Nanobody design against a bacterial tetratricopeptide repeat protein

The target is a bacterial tetratricopeptide repeat protein: MNFEAFTNSLSQAVPSKELSVYLQSLWYDGKGDWNKAHTIIQDMEDETGSWIHAYLHRKEGDKWNANYWYTRASKSMPHYDLEQEWEEIVKALL

Starting nanobody, numbered sequentially along the chain: QVQLVESGGGLVQAGGSLRLSCAASGRTSSISTMAWFRQAPGKEREFVAAVTRRGRTNYADSVKGRFTISRDNAKNTVFLQMNSLKPEDTAVYYCAAREKFSLAVEEEDFDYWGQGTQVTVSS

This is the structural model for those sequences.
């Protein structure tokens, strides 16, 4: 699935079951369901899960918590906007 | 702290065209998405079109192919080009804006609203 197809799928009621758990989290976030996105990823302890977790906390404005998770993801908080970061994470995982 | 002002509404014959504008002022650097909604008399307000800061667009099915949303980030202005207008397009058109990034188009996801501009399409 390419990025355009992933973005177009947001018009559907649920994400494709073939998407990774990481991509399912980003799918719900793109659809505006922050709580579902966070629930899906909150127990993921790897660098990828930590990156999505950090992004979600940056989105809600919790910079301290976001920075904690960026550090666990071996990254720093971006200076570019959330739409660009969402796109970056999705493309990295497709 | 964001104000939205619509302009360009009016009376037009069916099959005609109108171009709506919405200028944002105030804390405009925080705006991620701008959108148009419309409300016909006695009906619920409905989504028409949205555009993100990066230019990603979304349209209601009822207006696809007839309406085009565009955005000038330097002027913090969103436009709605409405072609092939029908009497059922008659409504008050509202400009809306949101701070947090989302591709969702529900009314409750938008933080700021204009006063609306009347569009009337006569048969």
């Amino acid at each position: 699935m390419n990025f355009e197809a992933f973005t177009n799928s947001l018009s559907q009621a649920v994400p494709s079951k073939e998407l990774s758990v990481y991509l399912q989290s980003l799918w719900y976030d793109g659809k505006g369901d922050w709580n579902k996105a966070h629930t899906i990823i909150q127990d993921m302890e790897d660098e990828t899960g930590s990156w999505i977790h950090a992004y979600l906390h940056r989105k809600e404005g919790d910079k301290w918590n976001a920075n904690y998770w960026y550090t666990r993801a071996s990254k720093s908080m971006p200076h570019y906007d959330l739409e660009q970061e969402w796109e970056e994470i999705v493309k990295a995982l497709l | 702290q964001v104000q939205l002002v619509e302009s360009g509404g009016g009376l037009v014959q069916a099959g005609g065209s109108l171009r709506l504008s919405c200028a944002a002022s105030g804390r405009t650097s925080s705006i991620s998405t701008m959108a148009w909604f419309r409300q016909a008399p006695g009906k619920e307000r409905e989504f028409v079109a949205a555009v993100t800061r990066r230019g990603r667009t979304n349209y209601a099915d009822s207006v696809k192919g007839r309406f085009t949303i565009s955005r000038d980030n330097a002027k913090n202005t969103v436009f709605l080009q409405m072609n092939s207008l029908k009497p059922e397009d008659t409504a008050v058109y509202y400009c809306a804006a949101r701070e947090k990034f989302s591709l969702a188009v529900e009314e409750e996801d938008f933080d700021y609203w204009g006063q609306g501009t009347q569009v009337t399409v006569s048969s």

All structures and binding outcomes here are computed, and none has been measured.

Round 1 changes Lys100 to Trp in the binder's CDR3, where the lysine only grazes target Lys59. After this substitution, the binder likely binds more loosely. The variant has no reliable modelled placement, so its contacts are unknown; a bulky indole may fit poorly at this edge of the site.

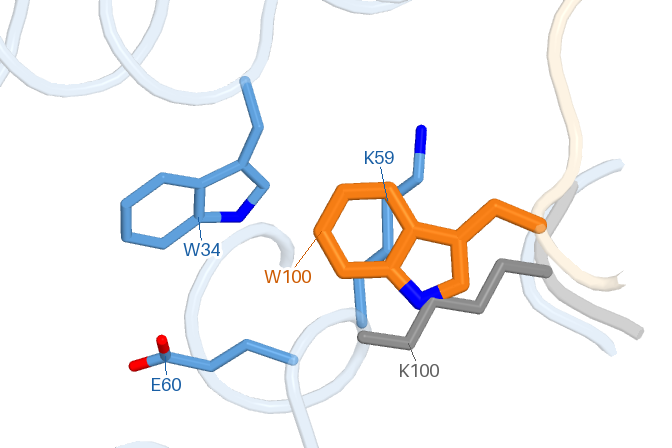
Lys100 to Trp, with the old side chain in gray, the new one in orange, and target Trp34, Lys59 and Glu60 in blue. Dashes in these pictures mark polar contacts in a single prediction; the text counts only contacts that most of the models share.

Round 2 pairs Arg53 to Phe in CDR2 with Phe101 to Tyr in CDR3. Arg53 brushes target Glu83, while Phe101 rests against target Leu82, Glu83 and Trp86 and makes a backbone hydrogen bond to Lys59. Against the working design, the pair is predicted to leave the nanobody a poorer binder. No dependable complex emerges, and either change could be responsible.

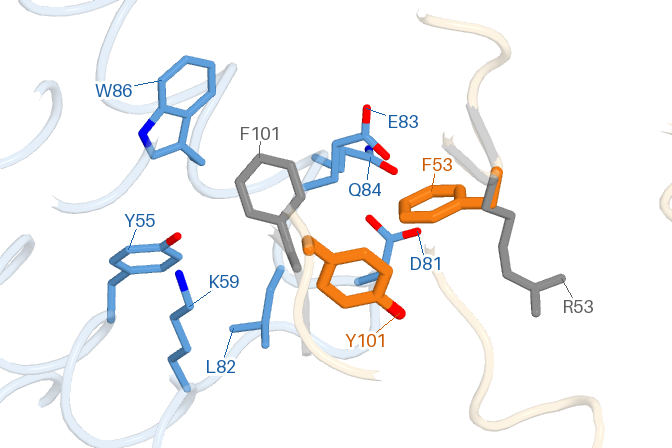
Arg53 to Phe and Phe101 to Tyr, overlaid on the earlier pose near target Asp81, Glu83 and Trp86.

Round 3 tries Phe101 to Tyr alone, altering the ring that lies against target Leu82, Glu83 and Trp86. The variant loses predicted affinity. Its placement is uncertain, but the only addition is a hydroxyl, which suggests that this spot lacks room or a partner for that group.

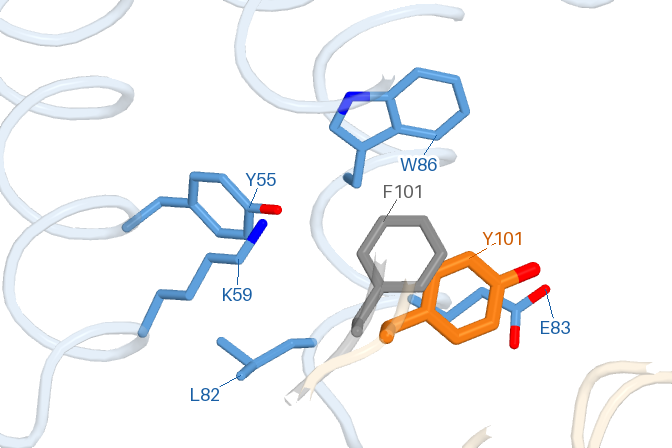
Phe101 to Tyr, overlaid on the earlier pose among target Tyr55, Leu82, Glu83 and Trp86.

Round 4 changes Leu103 to Arg in CDR3. The leucine contacts target Leu10 and Trp86, and its backbone hydrogen-bonds to that of target Gly30. With arginine here, the binder likely holds less tightly. The bound geometry is unresolved, though a positive charge plausibly suits these hydrophobic neighbours badly.

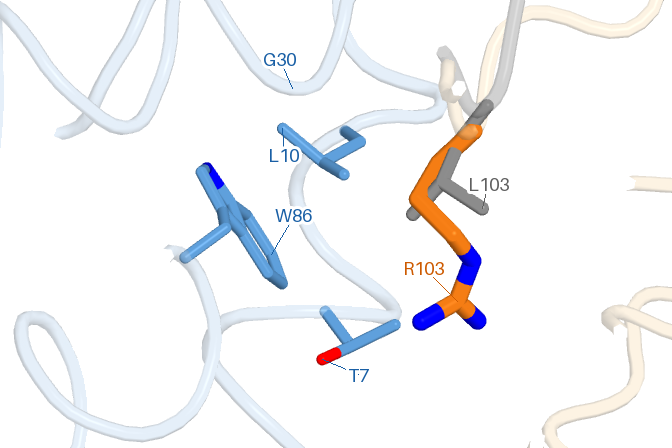
Leu103 to Arg beside target Leu10, Gly30 and Trp86.

Round 5 combines Arg56 to His in CDR2 with Ala104 to Leu in CDR3. Arg56 leans on target Phe3 and forms salt bridges with Glu83 and Glu87; Ala104 skims target Gly30, Lys31 and Gly32. The result is predicted to be a poorer binder than the working design. No clear binding mode is found. Losing the salt bridges is a plausible cost, but the leucine may also contribute.

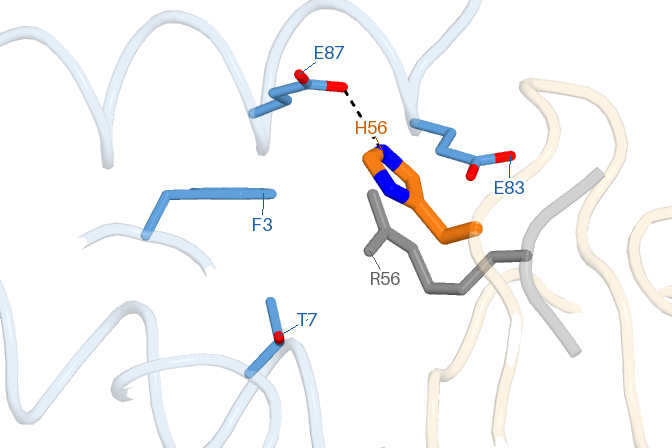
Arg56 to His near target Phe3, Glu83 and Glu87.

Round 6 changes Gly55 to Arg in CDR2 and Ser102 to Tyr in CDR3. Gly55 has no lasting target contact, and Ser102 lightly meets target Gly30, Lys31 and Gly32. This variant is computed to lose affinity. It cannot be placed reliably, and the sparse original contacts do not explain the loss.

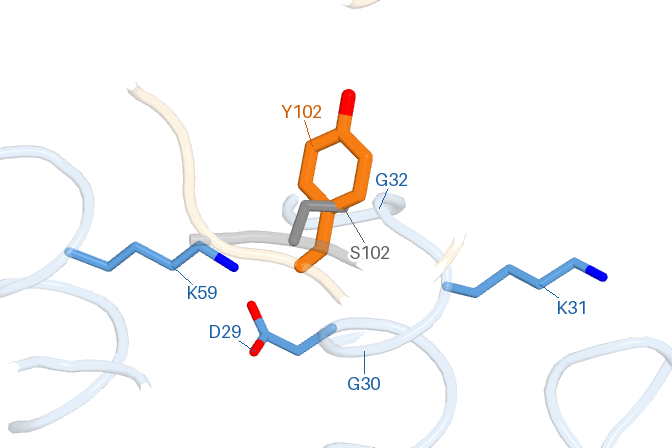
Ser102 to Tyr beside target Gly30, Lys31 and Gly32.

Round 7 makes Thr52 to Lys in CDR2 along with Phe101 to Leu. Thr52 sits against target Glu83 and hydrogen-bonds to it, while Phe101 touches target Leu82, Glu83 and Trp86. After both substitutions, binding is likely looser. The complex is poorly defined; the lysine may be too long, the aromatic ring may be missed, or both.

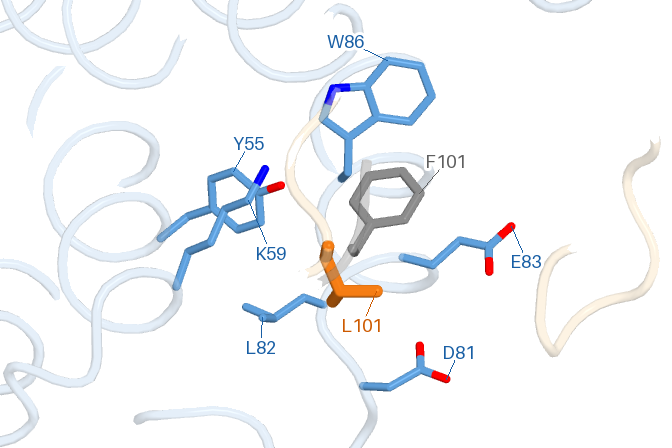
Phe101 to Leu, overlaid on the earlier pose near target Leu82, Glu83 and Trp86.

Round 8 changes Arg54 to Leu in CDR2. The arginine lies along target Glu83 and Gln84 and hydrogen-bonds to Gln84. The substitution is predicted to make a better binder, which replaces the starting sequence as the working design. Leu54 keeps the packing without the hydrogen bond, and binder Arg53 gains a salt bridge to target Asp81. Packing seems sufficient at position 54, and removing its charge may help the neighbouring arginine settle.

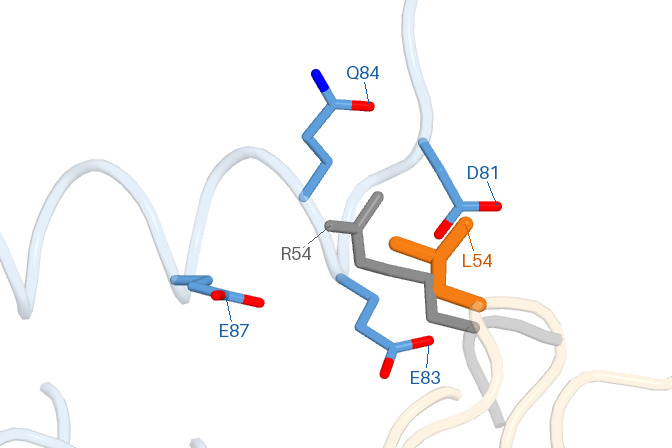
Arg54 to Leu beside target Asp81, Glu83 and Gln84.

Round 9 changes Leu103 to Pro. The leucine now touches target Thr7 as well as Leu10 and Trp86, and retains its backbone bond to Gly30. The variant suffers a large loss of predicted affinity. No trustworthy arrangement is obtained, but proline lacks an amide hydrogen and constrains the loop, so it may disrupt both backbone pairing and packing.

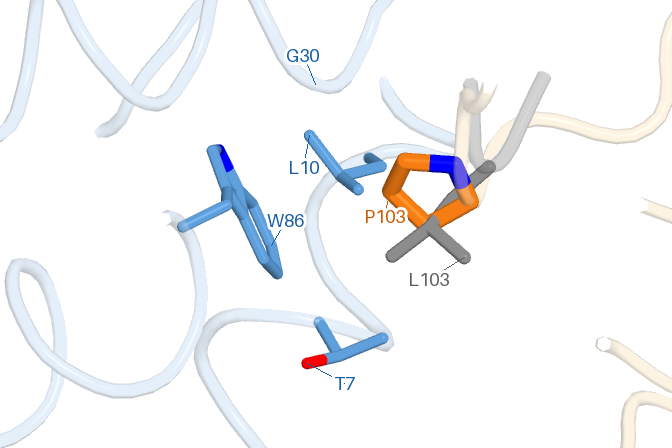
Leu103 to Pro near target Thr7, Leu10, Gly30 and Trp86.

Round 10 changes Phe101 to Glu. In the working design, Phe101 contacts target Glu83 and Trp86, with its backbone bonded to Lys59. After the substitution, the binder likely binds far more loosely. The new contacts are uncertain; glutamate probably gives up aromatic packing while bringing a like charge close to target Glu83.

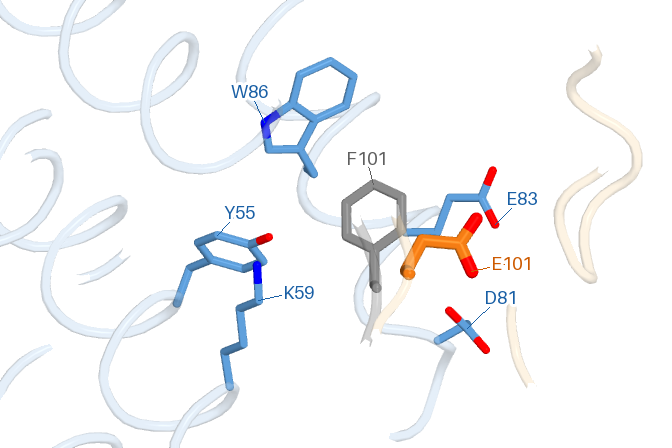
Phe101 to Glu, overlaid on the earlier pose near target Lys59, Glu83 and Trp86.

Round 11 tries Phe101 to Val at the same contact with target Glu83 and Trp86. Against the working design, this is predicted to leave a much poorer binder. The variant finds no settled position. Hydrophobicity alone appears insufficient, perhaps because a short, branched side chain cannot reach the surface the ring covers.

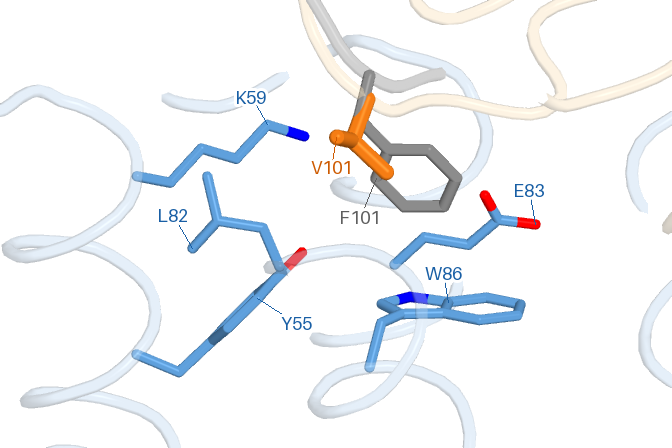
Phe101 to Val among target Leu82, Glu83 and Trp86.

Round 12 changes Ser102 to His. At this stage the serine hydrogen-bonds to the backbone of target Gly30. The variant gains predicted affinity and becomes the working design. His102 trades that bond for packing against target Lys31 and Gly32, while binder Leu103 loses contact with target Thr7. The imidazole may cover this stretch of the target better than the small serine can.

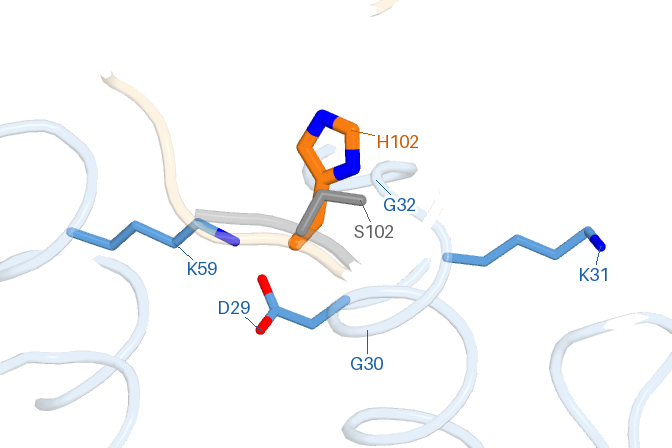
Ser102 to His beside target Gly30, Lys31 and Gly32.

Round 13 pairs Arg56 to Tyr with Phe101 to His. Arg56 currently touches target Phe3 and forms a salt bridge with Glu87; Phe101 still meets target Lys59, Glu83 and Trp86. After these substitutions, the binder likely binds much more weakly. There is no dependable structure to inspect. A lost charge pair and a more polar ring at 101 could each matter.

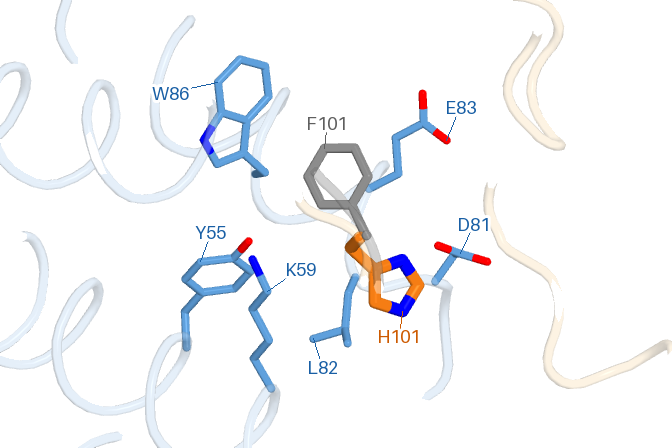
Phe101 to His, overlaid on the earlier pose near target Lys59, Glu83 and Trp86.

Round 14 changes Thr52 to Asn, replacing a residue that both touches and hydrogen-bonds to target Glu83. This is predicted to give a far poorer binder than the working design. Its placement is unresolved. Since asparagine can also donate hydrogen bonds, threonine's particular shape and reach are probably what count.

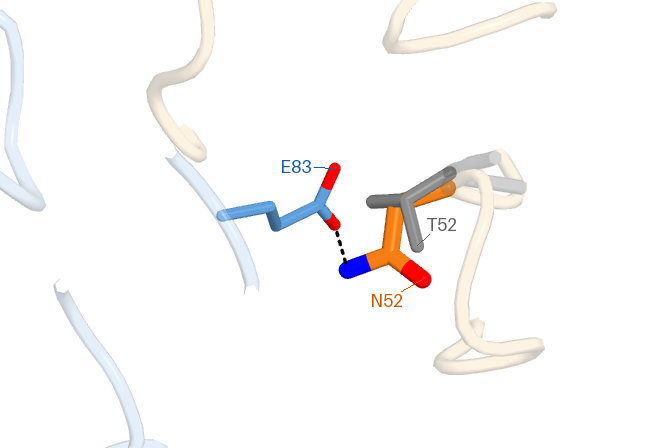
Thr52 to Asn next to target Glu83.

Round 15 combines Leu54 to Met with Leu103 to Tyr. Leu54 rests on target Glu83 and Gln84, and Leu103 on target Leu10 and Trp86, with its backbone bonded to Gly30. The variant gains computed affinity, and both substitutions are carried forward. Met54 keeps the same partners. Tyr103 preserves the leucine's contacts, adds packing against target Gly30 and Glu83, and hydrogen-bonds to Glu83, while binder Phe101 regains target Leu82. Tyrosine may suit a hydrophobic patch bordered by an acid, although its effect is not separated from the methionine's.

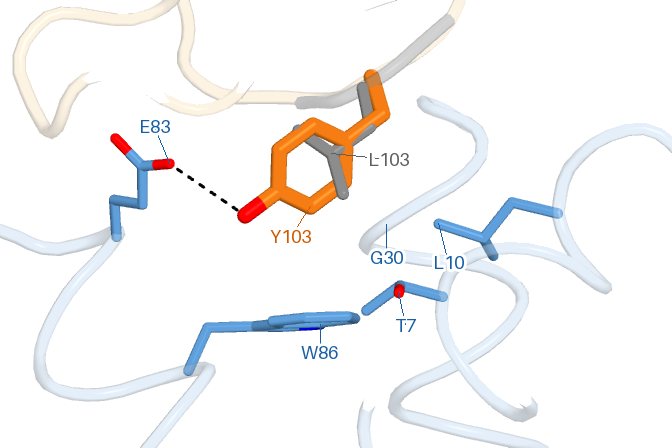
Leu103 to Tyr among target Leu10, Gly30, Glu83 and Trp86.

Round 16 changes Arg53 to Tyr and Ala104 to Lys. Arg53 holds the salt bridge to target Asp81, and Ala104 just reaches target Gly30 and Lys31. With both changes, the binder likely binds far more loosely. The complex is uncertain. Tyrosine cannot form the salt bridge, and the new lysine may be repelled by target Lys31, but neither effect is isolated.

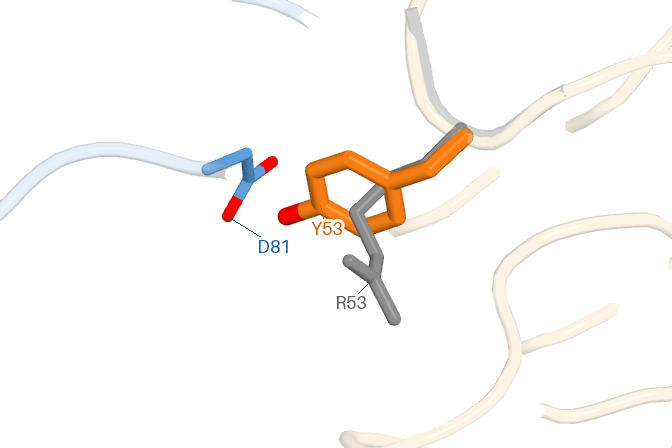
Arg53 to Tyr, overlaid on the earlier pose beside target Asp81.

Round 17 changes Lys100 to Glu and Asp109 to Ala, both in CDR3. Lys100 grazes target Lys59 and Glu60, while Asp109 makes no persistent target contact. Against the working design, the pair is predicted to give a better binder, and both are kept. Glu100 lies against target Lys59 and forms a salt bridge with it; Ala109 still has no steady partner on the target. Turning like charges into an opposite pair is a plausible reason, though a contribution from Ala109 cannot be excluded.

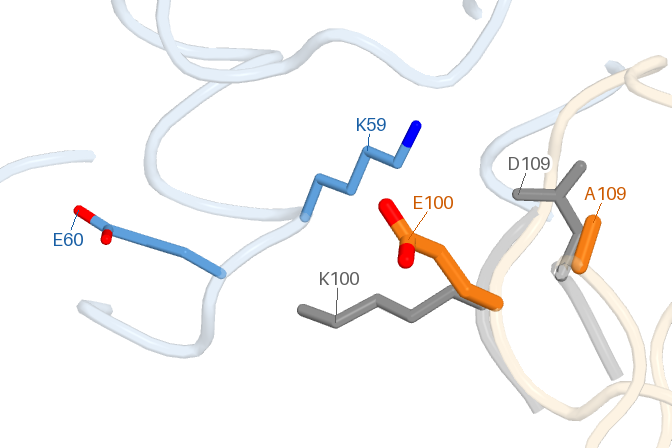
Lys100 to Glu and Asp109 to Ala, shown with target Lys59 and Glu60.

The best design overall is that of round 17, which is predicted to bind far better than the start and has a confidently modelled interface. Its net substitutions are Arg54 to Met, Lys100 to Glu, Ser102 to His, Leu103 to Tyr and Asp109 to Ala.

Final sequence: QVQLVESGGGLVQAGGSLRLSCAASGRTSSISTMAWFRQAPGKEREFVAAVTRMGRTNYADSVKGRFTISRDNAKNTVFLQMNSLKPEDTAVYYCAAREEFHYAVEEEAFDYWGQGTQVTVSS

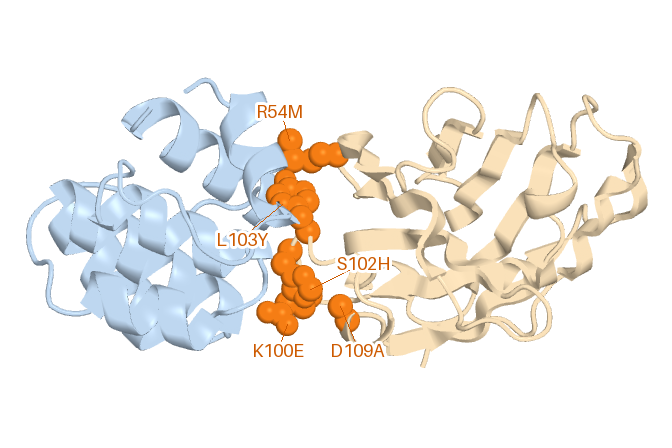
The final complex, with the target in pale blue, the binder in pale orange and side chains that differ from the start as orange spheres.

The predictions favor a binder that brings aromatic CDR3 residues onto the target's helical surface around Trp86. Phe101 covers target Leu82, Glu83 and Trp86, and Tyr103 reaches target Leu10 and Trp86 while hydrogen-bonding to Glu83. Their backbones bond to target Lys59 and Gly30, respectively. Beside them, histidine is favored over serine at 102, near target Gly32, and an acid at 100 appears to complement target Lys59.

In CDR2, the predictions favor Thr52 against target Glu83, an uncharged leucine or methionine at 54 over target Glu83 and Gln84, and arginines at 53 and 56 facing target Asp81 and Glu87. Support for those arginines, and for Met54, Glu100 and Tyr103, comes from modelled contacts and paired substitutions only.

The clearest things to avoid in the binder are Tyr, Val or Glu at 101, Arg or Pro at 103, Asn at 52 and Trp at 100, each of which lowers predicted affinity on its own.